A tyrosine on a helix is the landmark of this site on the target, a Tetracyclin repressor-like C-terminal domain-containing protein from Enterobacteriaceae. The site is largely helical and combines nonpolar side chains with several arginines. The binder is a nanobody of 113 residues.

Target sequence: MKSRPWEAALENYLSAVAQCFTDKSTPSGCFIICTSSVLAASSEDIAATIKARHAVQEQTLVRFLEIRQQKGEIPAERNIRCLAKYLCCIIQGMSVSARENASYEELMQIVKTTVMLMPQLKKI

Starting nanobody: EVQLVESGGGVVQPGGSLRLSCVASRIFVFLHDMAWYRQTPGNQRDWLATIEGLGDKNYADSVKGRFTVSRDNAKNTVYLQMNSLRPEDTALYYCRDKNLGYWGQGTLVTVSS

This is the structural model for those sequences.
């Protein structure tokens, strides 16, 4: 029995994000994405960059979910933009947790919980 | 600033293969839609392949079945595997971050007998 490809893709993506947030060798550009709060930014230029990067991430998730909705894997009535924003909130929360010294293993618990709940989230 | 550096171009005979690499800095390739384009003299850059952040891949009809896009997240690198190369594949090949609009400098591929 094959696992659903899109759930595996989402888990792989979120796992790579968790690794990015906890890897000491993470490039500074990725760390800017990881710090995630526009209100915490030290300048308007930095805040604008963070905001643009967050918008790119949300659009990427929207396109991914739209394709799956078109395939019938997500009900046509489900608001996939809302689901994409929910996932962005999870990612941003993981970023804050990593900055507060959460381990890769702790972030992976969040990732697995998110993926486990996805069947219920896509039905609503 | 985001930098994209392509490599792996060269001279190859028709029917041959090459693998192009694009190493990114200041972004993670798995967070963005990354793409390959090519340009021949006197023409606009043509889209060839995209690998989306969550892994979906798309190809132009002209290269479908011959070219494969992939990536290695640990090396922050996007690849274009080019098989069954033809003389019309001779071009300057570019890596692009489609979300932010950045381009690499390009790597030249020449297919000649």
């Amino acid at each position: 029995m094959k696992s659903r490809p899109w759930e595996a893709a989402l888990e792989n993506y979120l796992s790579a994000v968790a690794q990015c947030f906890t890897d000491k060798s993470t490039p500074s550009g990725c760390f800017i994405i990881c710090t995630s709060s526009v209100l915490a930014a030290s300048s308007e230029d930095i805040a604008a960059t963070i905001k643009a990067r967050h918008a790119v991430q949300e659009q990427t998730l929207v396109r991914f979910l739209e394709i799956r909705q078109q395939k019938g894997e997500i009900p046509a009535e489900r608001n996939i933009r809302c689901l994409a924003k929910y996932l962005c909130c999870i990612i941003q929360g993981m970023s804050v947790s990593a900055r507060e010294n959460a381990s890769y293993e702790e972030l992976m618990q969040i990732v697995k919980t998110t993926v486990m709940l996805m069947p219920q989230l896509k039905k609503i | 600033e985001v930098q994209l550096v392509e490599s792996g171009g060269g001279v190859v005979q028709p029917g041959g293969s090459l693998r192009l690499s694009c190493v990114a800095s200041r972004i993670f390739v798995f967070l963005h839609d990354m793409a390959w384009y090519r340009q021949t003299p006197g023409n606009q850059r043509d889209w060839l392949a995209t690998i989306e952040g969550l892994g979906d891949k798309n190809y132009a009809d002209s290269v479908k079945g011959r070219f494969t896009v992939s990536r290695d997240n640990a090396k922050n690198t996007v690849y274009l595997q080019m098989n069954s190369l033809r003389p019309e594949d001779t071009a300057l090949y570019y890596c692009r971050d489609k979300n932010l609009g950045y381009w690499g400098q390009g790597t030249l591929v020449t297919v000649s007998s």

Numbering is sequential along each chain and follows no antibody scheme. Nothing here is measured: every structure is predicted, and each replacement is judged by how a model rates the resulting interface. Each design is built on and compared with the template, the best sequence so far, which is initially the starting nanobody.

## Design 1

The binder receives p.Phe30Ile in CDR1 and p.Leu54Tyr in CDR2. Phe30 lies against target Tyr13, Ala16, Val17 and Cys20, while Leu54 sits in a pocket formed by target Leu10, Tyr13, Thr60, Leu61 and Phe64. The pair is disfavored by the calculation, and the template stands. No reliable binding geometry emerges, and either replacement could be responsible.

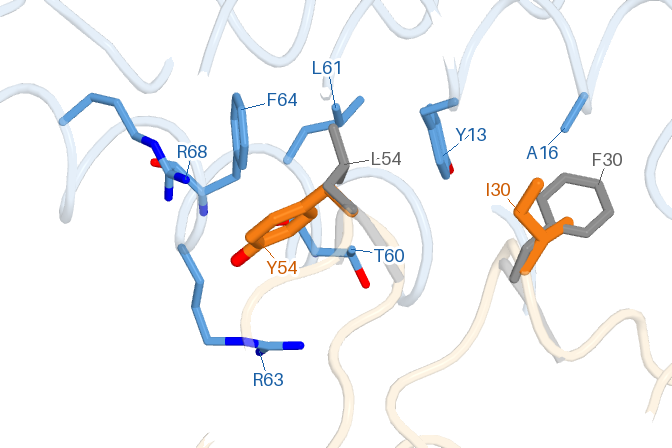
Binder p.Leu54Tyr and p.Phe30Ile are overlaid on the template's pose, with old side chains gray, new ones orange, and target residues including Tyr13, Ala16 and Phe64 blue. Each close-up shows one of several predicted models, with close polar atoms joined by dashes; the text goes by what most predictions agree on, which may be fewer bonds.

## Design 2

The single replacement p.Leu54Met alters the binder leucine lodged in that pocket. Its predicted effect is negative, and it is dropped. The complex is too uncertain to assign contacts. Since methionine is also nonpolar, the pocket may prefer leucine's branched shape to a longer, flexible chain.

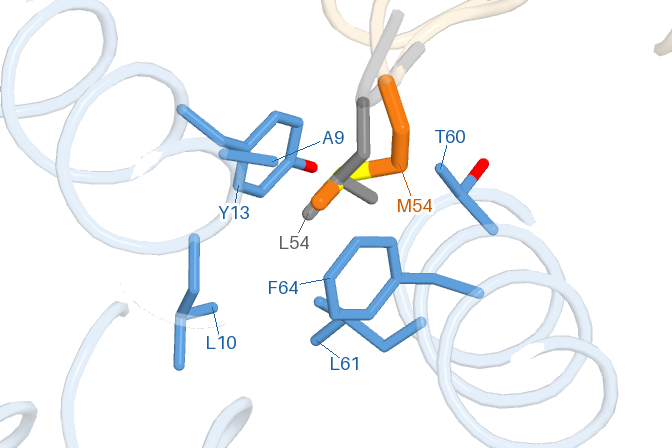
Binder p.Leu54Met is shown with target Leu10, Tyr13, Leu61 and Phe64.

## Design 3

Here p.Leu31Ile in CDR1 accompanies p.Asp56Thr in CDR2. Binder Leu31 touches target Tyr13, and binder Asp56 forms a salt bridge with target Arg68. The design is inferior by the score and is set aside. Threonine has no charge to offer the arginine, a plausible cost, but the pose is unreliable and the replacements cannot be separated.

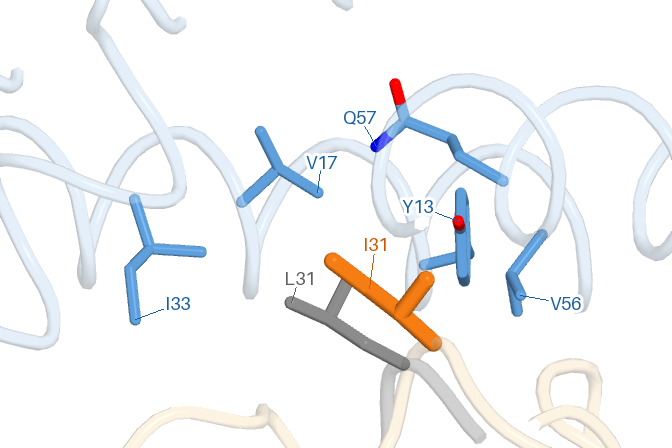
Binder p.Leu31Ile appears with target Tyr13, Val17 and Ile33.

## Design 4

In CDR2, p.Glu52Trp replaces a glutamate that only grazes target Ile67. The predicted effect is about neutral, so Glu52 stays. The tryptophan rests on target Arg63; binder Asp56 gains a contact with target Ile67, and binder Phe30 loses one with target Val17. These shifts may offset each other.

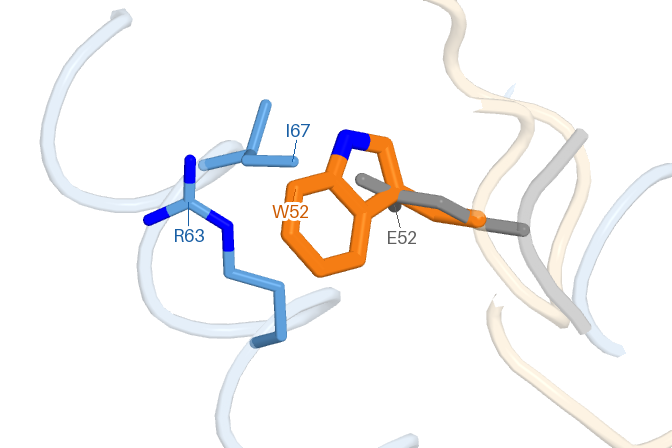
Binder p.Glu52Trp is drawn with target Arg63 and Ile67.

## Design 5

This design combines p.Asp33Thr, at the CDR1 aspartate that forms a salt bridge with target Arg63, and p.Leu54Phe in the pocket. By the model it is less likely to bind, and the template is retained. Its contacts cannot be trusted. A lost charge pair or an oversized ring could each account for the decline.

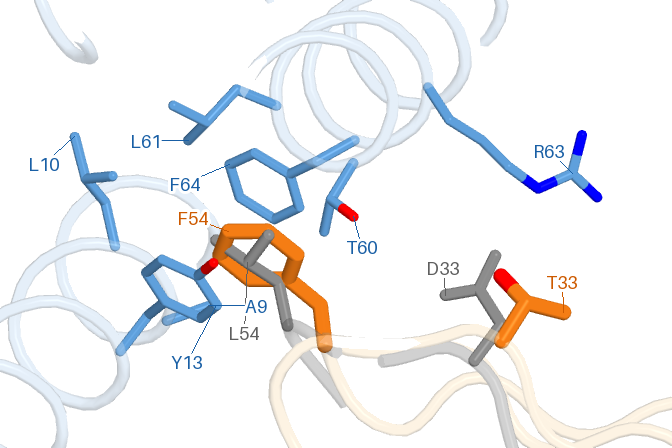
Binder p.Leu54Phe and p.Asp33Thr are shown with target Tyr13, Arg63 and Phe64.

## Design 6

The pocket leucine changes through p.Leu54Gln, while p.Asn99Ser shortens a CDR3 residue resting on target Val56. The calculation strongly disfavors the pair, and neither is kept. No dependable pose results. Burying a polar amide among nonpolar side chains is a likely penalty, although the serine may contribute.

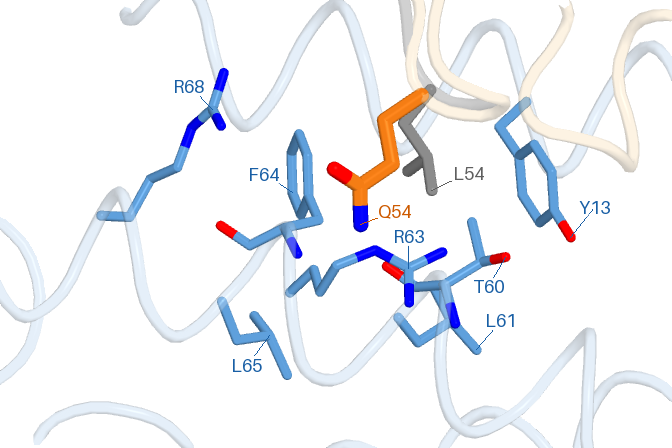
Binder p.Leu54Gln is overlaid on the template's pose near target Tyr13, Leu61 and Phe64.

## Design 7

With p.Phe30Gly the binder gives up the ring that covers target Tyr13, Ala16, Val17 and Cys20, and p.Asn99Asp alters the asparagine beside target Val56. The score rates this design inferior, leaving the template in place. The binder's placement is uncertain. Lost nonpolar surface, a looser CDR1 and a charge next to valine are all possible causes.

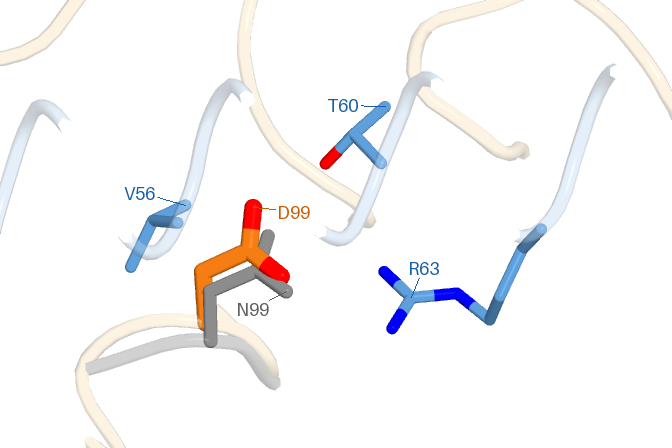
Binder p.Asn99Asp is overlaid on the template's pose with target Val56, Thr60 and Arg63.

## Design 8

Two CDR1 neighbors that both touch target Tyr13 are exchanged in p.Phe30Lys and p.Leu31Glu. The predicted effect is strongly negative, and both are discarded. The model settles on no credible arrangement. Charged groups are costly to strip of water, and this largely nonpolar helix face probably offers little in return.

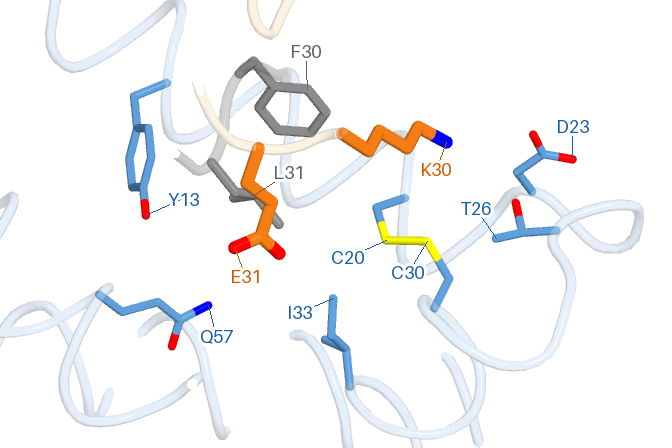
Binder p.Leu31Glu and p.Phe30Lys appear with target Tyr13, Cys20 and Cys30.

## Design 9

On its own, p.Asp56Trp replaces the binder's partner for target Arg68. Binding becomes less likely by the model, so the aspartate remains. Without a trustworthy pose, the simplest inference is that the salt bridge matters, though the bulk of the indole could also interfere.

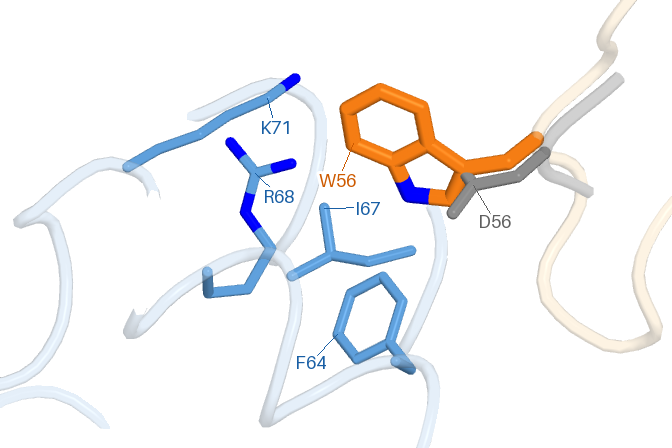
Binder p.Asp56Trp is shown with target Phe64, Ile67 and Arg68.

## Design 10

Two binder leucines change: p.Leu31Lys affects the one on target Tyr13, and p.Leu54Trp the one in the pocket. The result is far inferior by the score and is not adopted. Its geometry is unresolved. Tryptophan may be too large for the pocket, and lysine may bring a charge onto nonpolar surface.

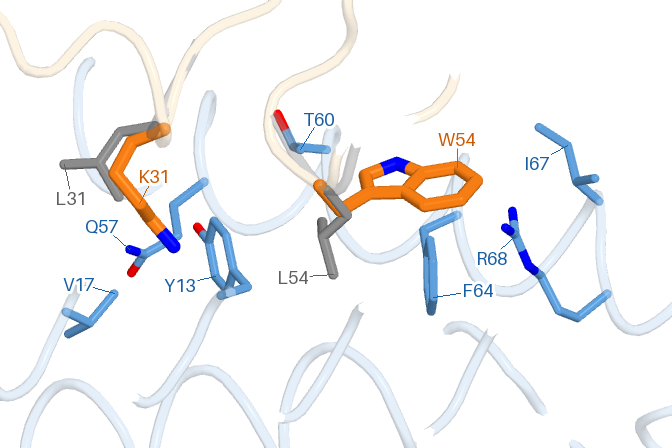
Binder p.Leu54Trp and p.Leu31Lys are overlaid on the template's pose with target Tyr13, Val17 and Phe64.

## Design 11

Within CDR2, p.Leu54Val shortens the pocket residue and p.Asp56Glu lengthens the acid paired with target Arg68. The calculation disfavors the combination, and the template is unchanged. No contacts can be assigned with confidence. Both replacements preserve chemical class, which suggests that reach or shape matters at one position at least.

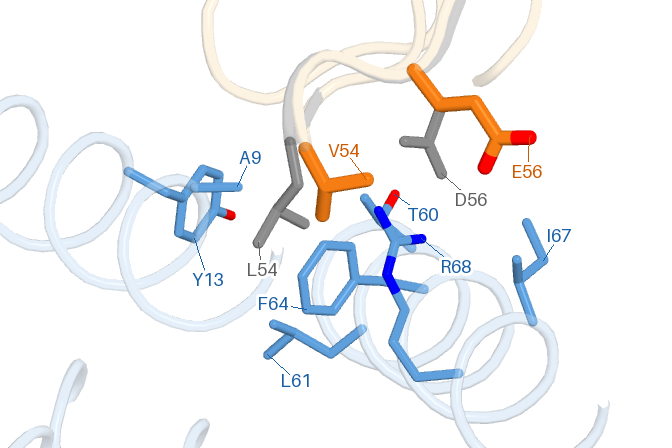
Binder p.Leu54Val and p.Asp56Glu are overlaid on the template's pose with target Tyr13, Phe64 and Arg68.

## Design 12

In CDR3, p.Leu100Asn replaces a leucine lying against target Arg53 and Val56. The predicted effect is positive, and this design becomes the template. Asn100 forms a hydrogen bond with target Arg53, whose charged tip probably suits an amide better than a hydrocarbon.

The pose also shifts, which may supply part of the gain. Binder Leu31 now reaches target Ala16, Val17 and Cys20, while binder Phe28 leaves target Thr26 and binder Phe30 leaves target Val17.

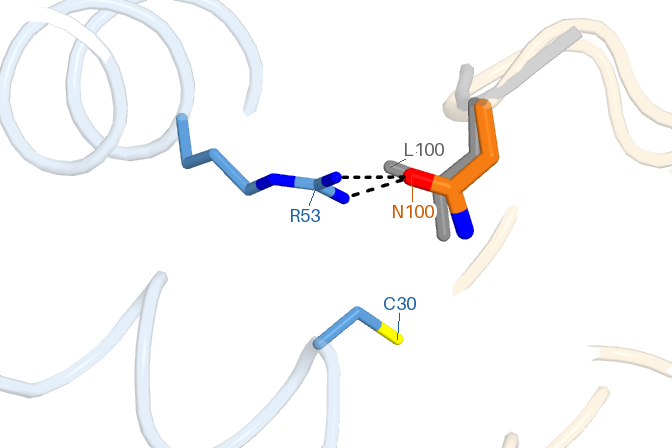
Binder p.Leu100Asn is shown with target Cys30 and Arg53, the previous binder being laid onto the new pose.

## Design 13

With Asn100 in place, p.Asp56Ile replaces the aspartate bridging to target Arg68. This design is inferior by the score, and Asp56 is kept. The pose is in doubt, but isoleucine, like tryptophan, cannot pair with a positive charge, which points again to the salt bridge.

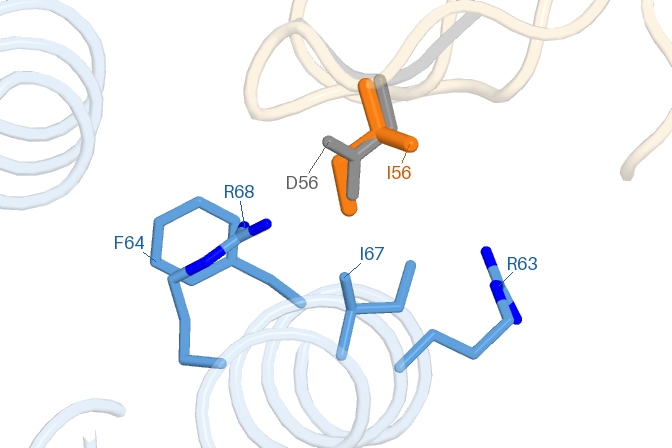
Binder p.Asp56Ile appears with target Phe64, Ile67 and Arg68.

## Design 14

Here p.Asp56Glu, at the partner of target Arg68, joins p.Asn99Asp, at a residue that now only brushes target Val56. By the model the design is much less likely to bind, and it is dropped. The complex is poorly defined. Glutamate may hold its charge at an unsuitable distance, or the added charge in CDR3 may be unwelcome; neither is tested alone.

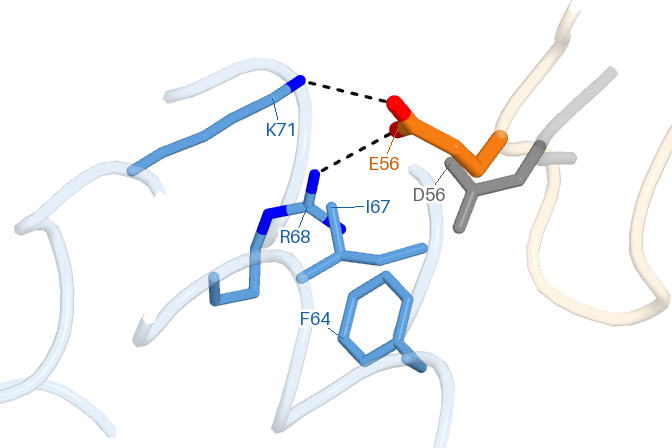
Binder p.Asp56Glu is drawn with target Phe64, Arg68 and Lys71.

## Design 15

The replacements are p.Phe28Arg in CDR1 and p.Gly53Gln in CDR2. Binder Phe28 rests on target Cys20, and binder Gly53 scarcely reaches target Tyr13. The calculation favors the pair, and both enter the template. Arg28 keeps the Cys20 contact, while Gln53 lies against target Tyr13 and Thr60, and binder Leu54 loses its own contact with Thr60. Filling the space beside the former glycine is a plausible benefit, but the arginine's share is unknown.

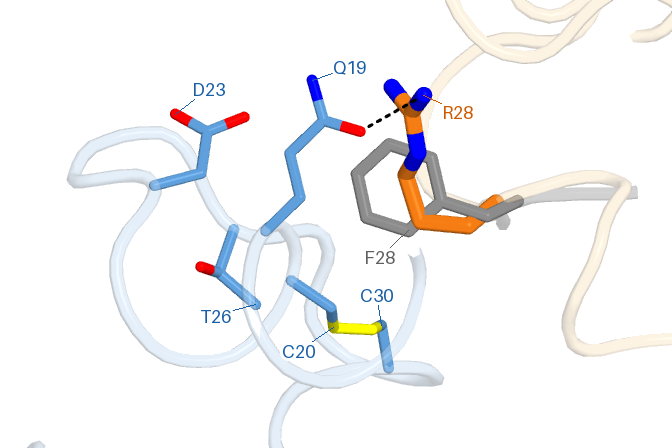
Binder p.Phe28Arg is shown with target Cys20, Asp23 and Cys30.

## Design 16

The replacement p.Leu54Ile puts an isomer in place of the leucine now touching target Leu10, Tyr13, Leu61 and Phe64. The two are roughly equivalent by the score, and the template keeps leucine. Ile54 contacts target Ala9, Tyr13, Thr60, Leu61 and Phe64, while binder Leu31 parts from Tyr13. The pocket appears to tolerate a branched aliphatic side chain of the same volume.

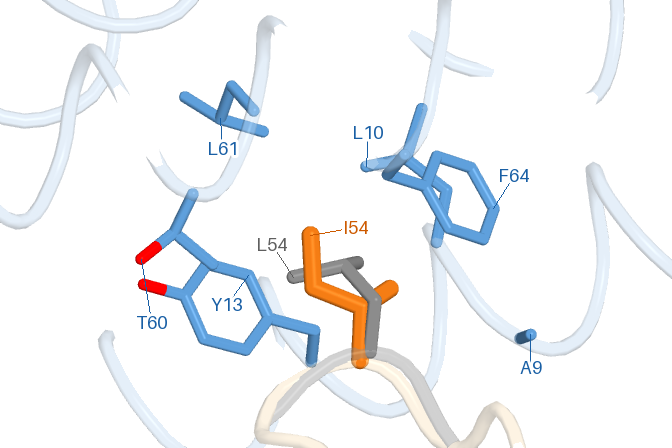
Binder p.Leu54Ile appears with target Ala9, Leu10, Tyr13 and Phe64.

## Design 17

The same pocket leucine undergoes p.Leu54Tyr, this time alone. The predicted effect is strongly negative, and Leu54 stays. Tyrosine touches all of leucine's partners and target Thr60 as well, but the pose shifts and binder Gln53 loses Thr60. The larger ring probably fits only by displacing the binder, so retained contacts need not mean a good fit.

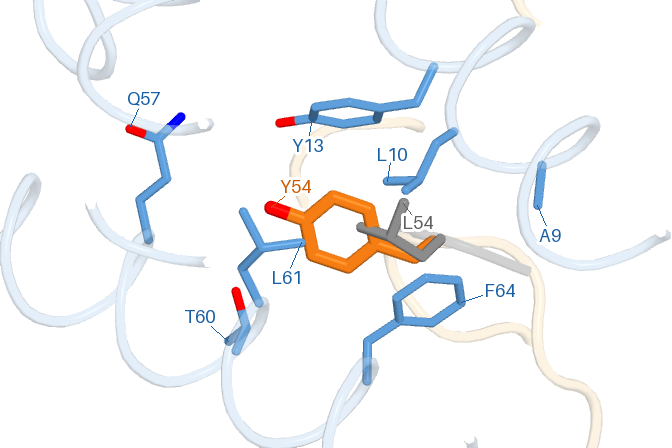
Binder p.Leu54Tyr is shown with target Leu10, Tyr13, Thr60 and Phe64.

## Design 18

This design pairs p.Leu54Tyr in the pocket with p.Leu31Phe, at a leucine spanning target Tyr13, Ala16, Val17 and Cys20. It is heavily disfavored by the calculation and is set aside. No reliable pose is found. The tyrosine alone carries a large penalty, so little can be inferred about Phe31 except that it does not rescue the design.

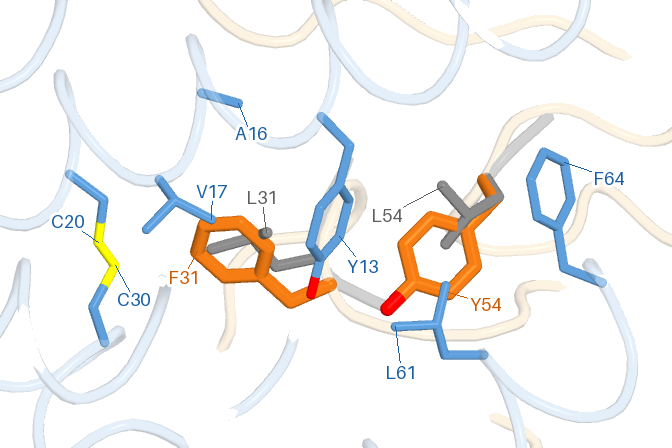
Binder p.Leu54Tyr and p.Leu31Phe are drawn with target Tyr13, Val17, Cys20 and Phe64.

## Design 19

In CDR2, p.Gln53Pro replaces the glutamine lying on target Tyr13 and Thr60. The design is superior by the score and becomes the template. Pro53 touches the same residues, so these contacts do not explain the gain. Proline may stiffen the loop in a shape that presents Leu54 to the pocket.

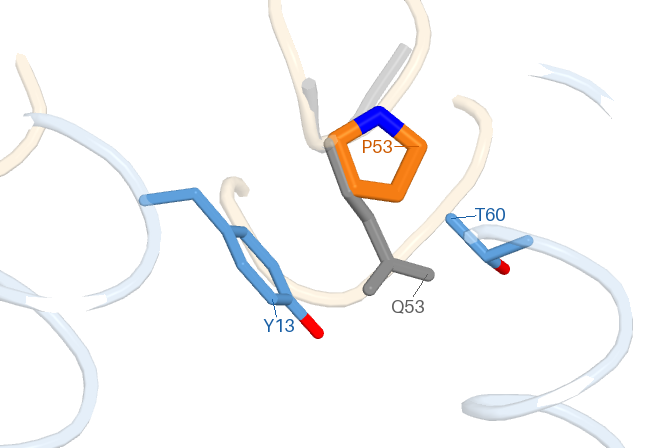
Binder p.Gln53Pro is shown with target Tyr13 and Thr60.

## Resulting design

Design 19 is the best overall and is far superior to the starting nanobody by the score. Relative to the start it carries p.Phe28Arg, p.Gly53Pro and p.Leu100Asn, and its interface is predicted with confidence.

Final nanobody: EVQLVESGGGVVQPGGSLRLSCVASRIRVFLHDMAWYRQTPGNQRDWLATIEPLGDKNYADSVKGRFTVSRDNAKNTVYLQMNSLRPEDTALYYCRDKNNGYWGQGTLVTVSS

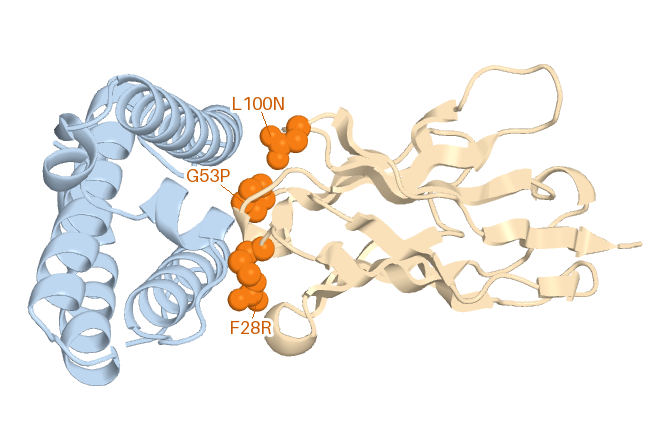
The whole final complex is shown with the target pale blue, the binder pale orange, and side chains that differ from the start as orange spheres.

## What the target wants from a binder

The predictions favor a nonpolar center around target Tyr13. Binder position 54 does best with leucine or isoleucine in the pocket lined by target Leu10, Tyr13, Leu61 and Phe64, with proline at binder position 53 covering Tyr13 and Thr60. In the final CDR1, Phe30 lies on target Tyr13, Ala16, Val17 and Cys20, Leu31 on target Cys30, and Arg28 on target Pro27 and Cys30. These CDR1 positions are changed only in paired replacements, so their individual preferences are less certain.

Around this center, the model favors polar partners for the target's arginines: binder Asp56 forms a salt bridge with Arg68, binder Asp33 and Glu52 do so with Arg63, and binder Asn100 forms a hydrogen bond with Arg53. Position 52 seems permissive, as tryptophan is tolerated there in the starting nanobody.

The predictions argue against methionine or tyrosine at binder position 54 and against nonpolar replacements of Asp56. On the weaker evidence of paired replacements, they also discourage other aromatic, polar or smaller residues at 54, glutamate or threonine at 56, charges at 30 and 31, and loss of the Phe30 ring.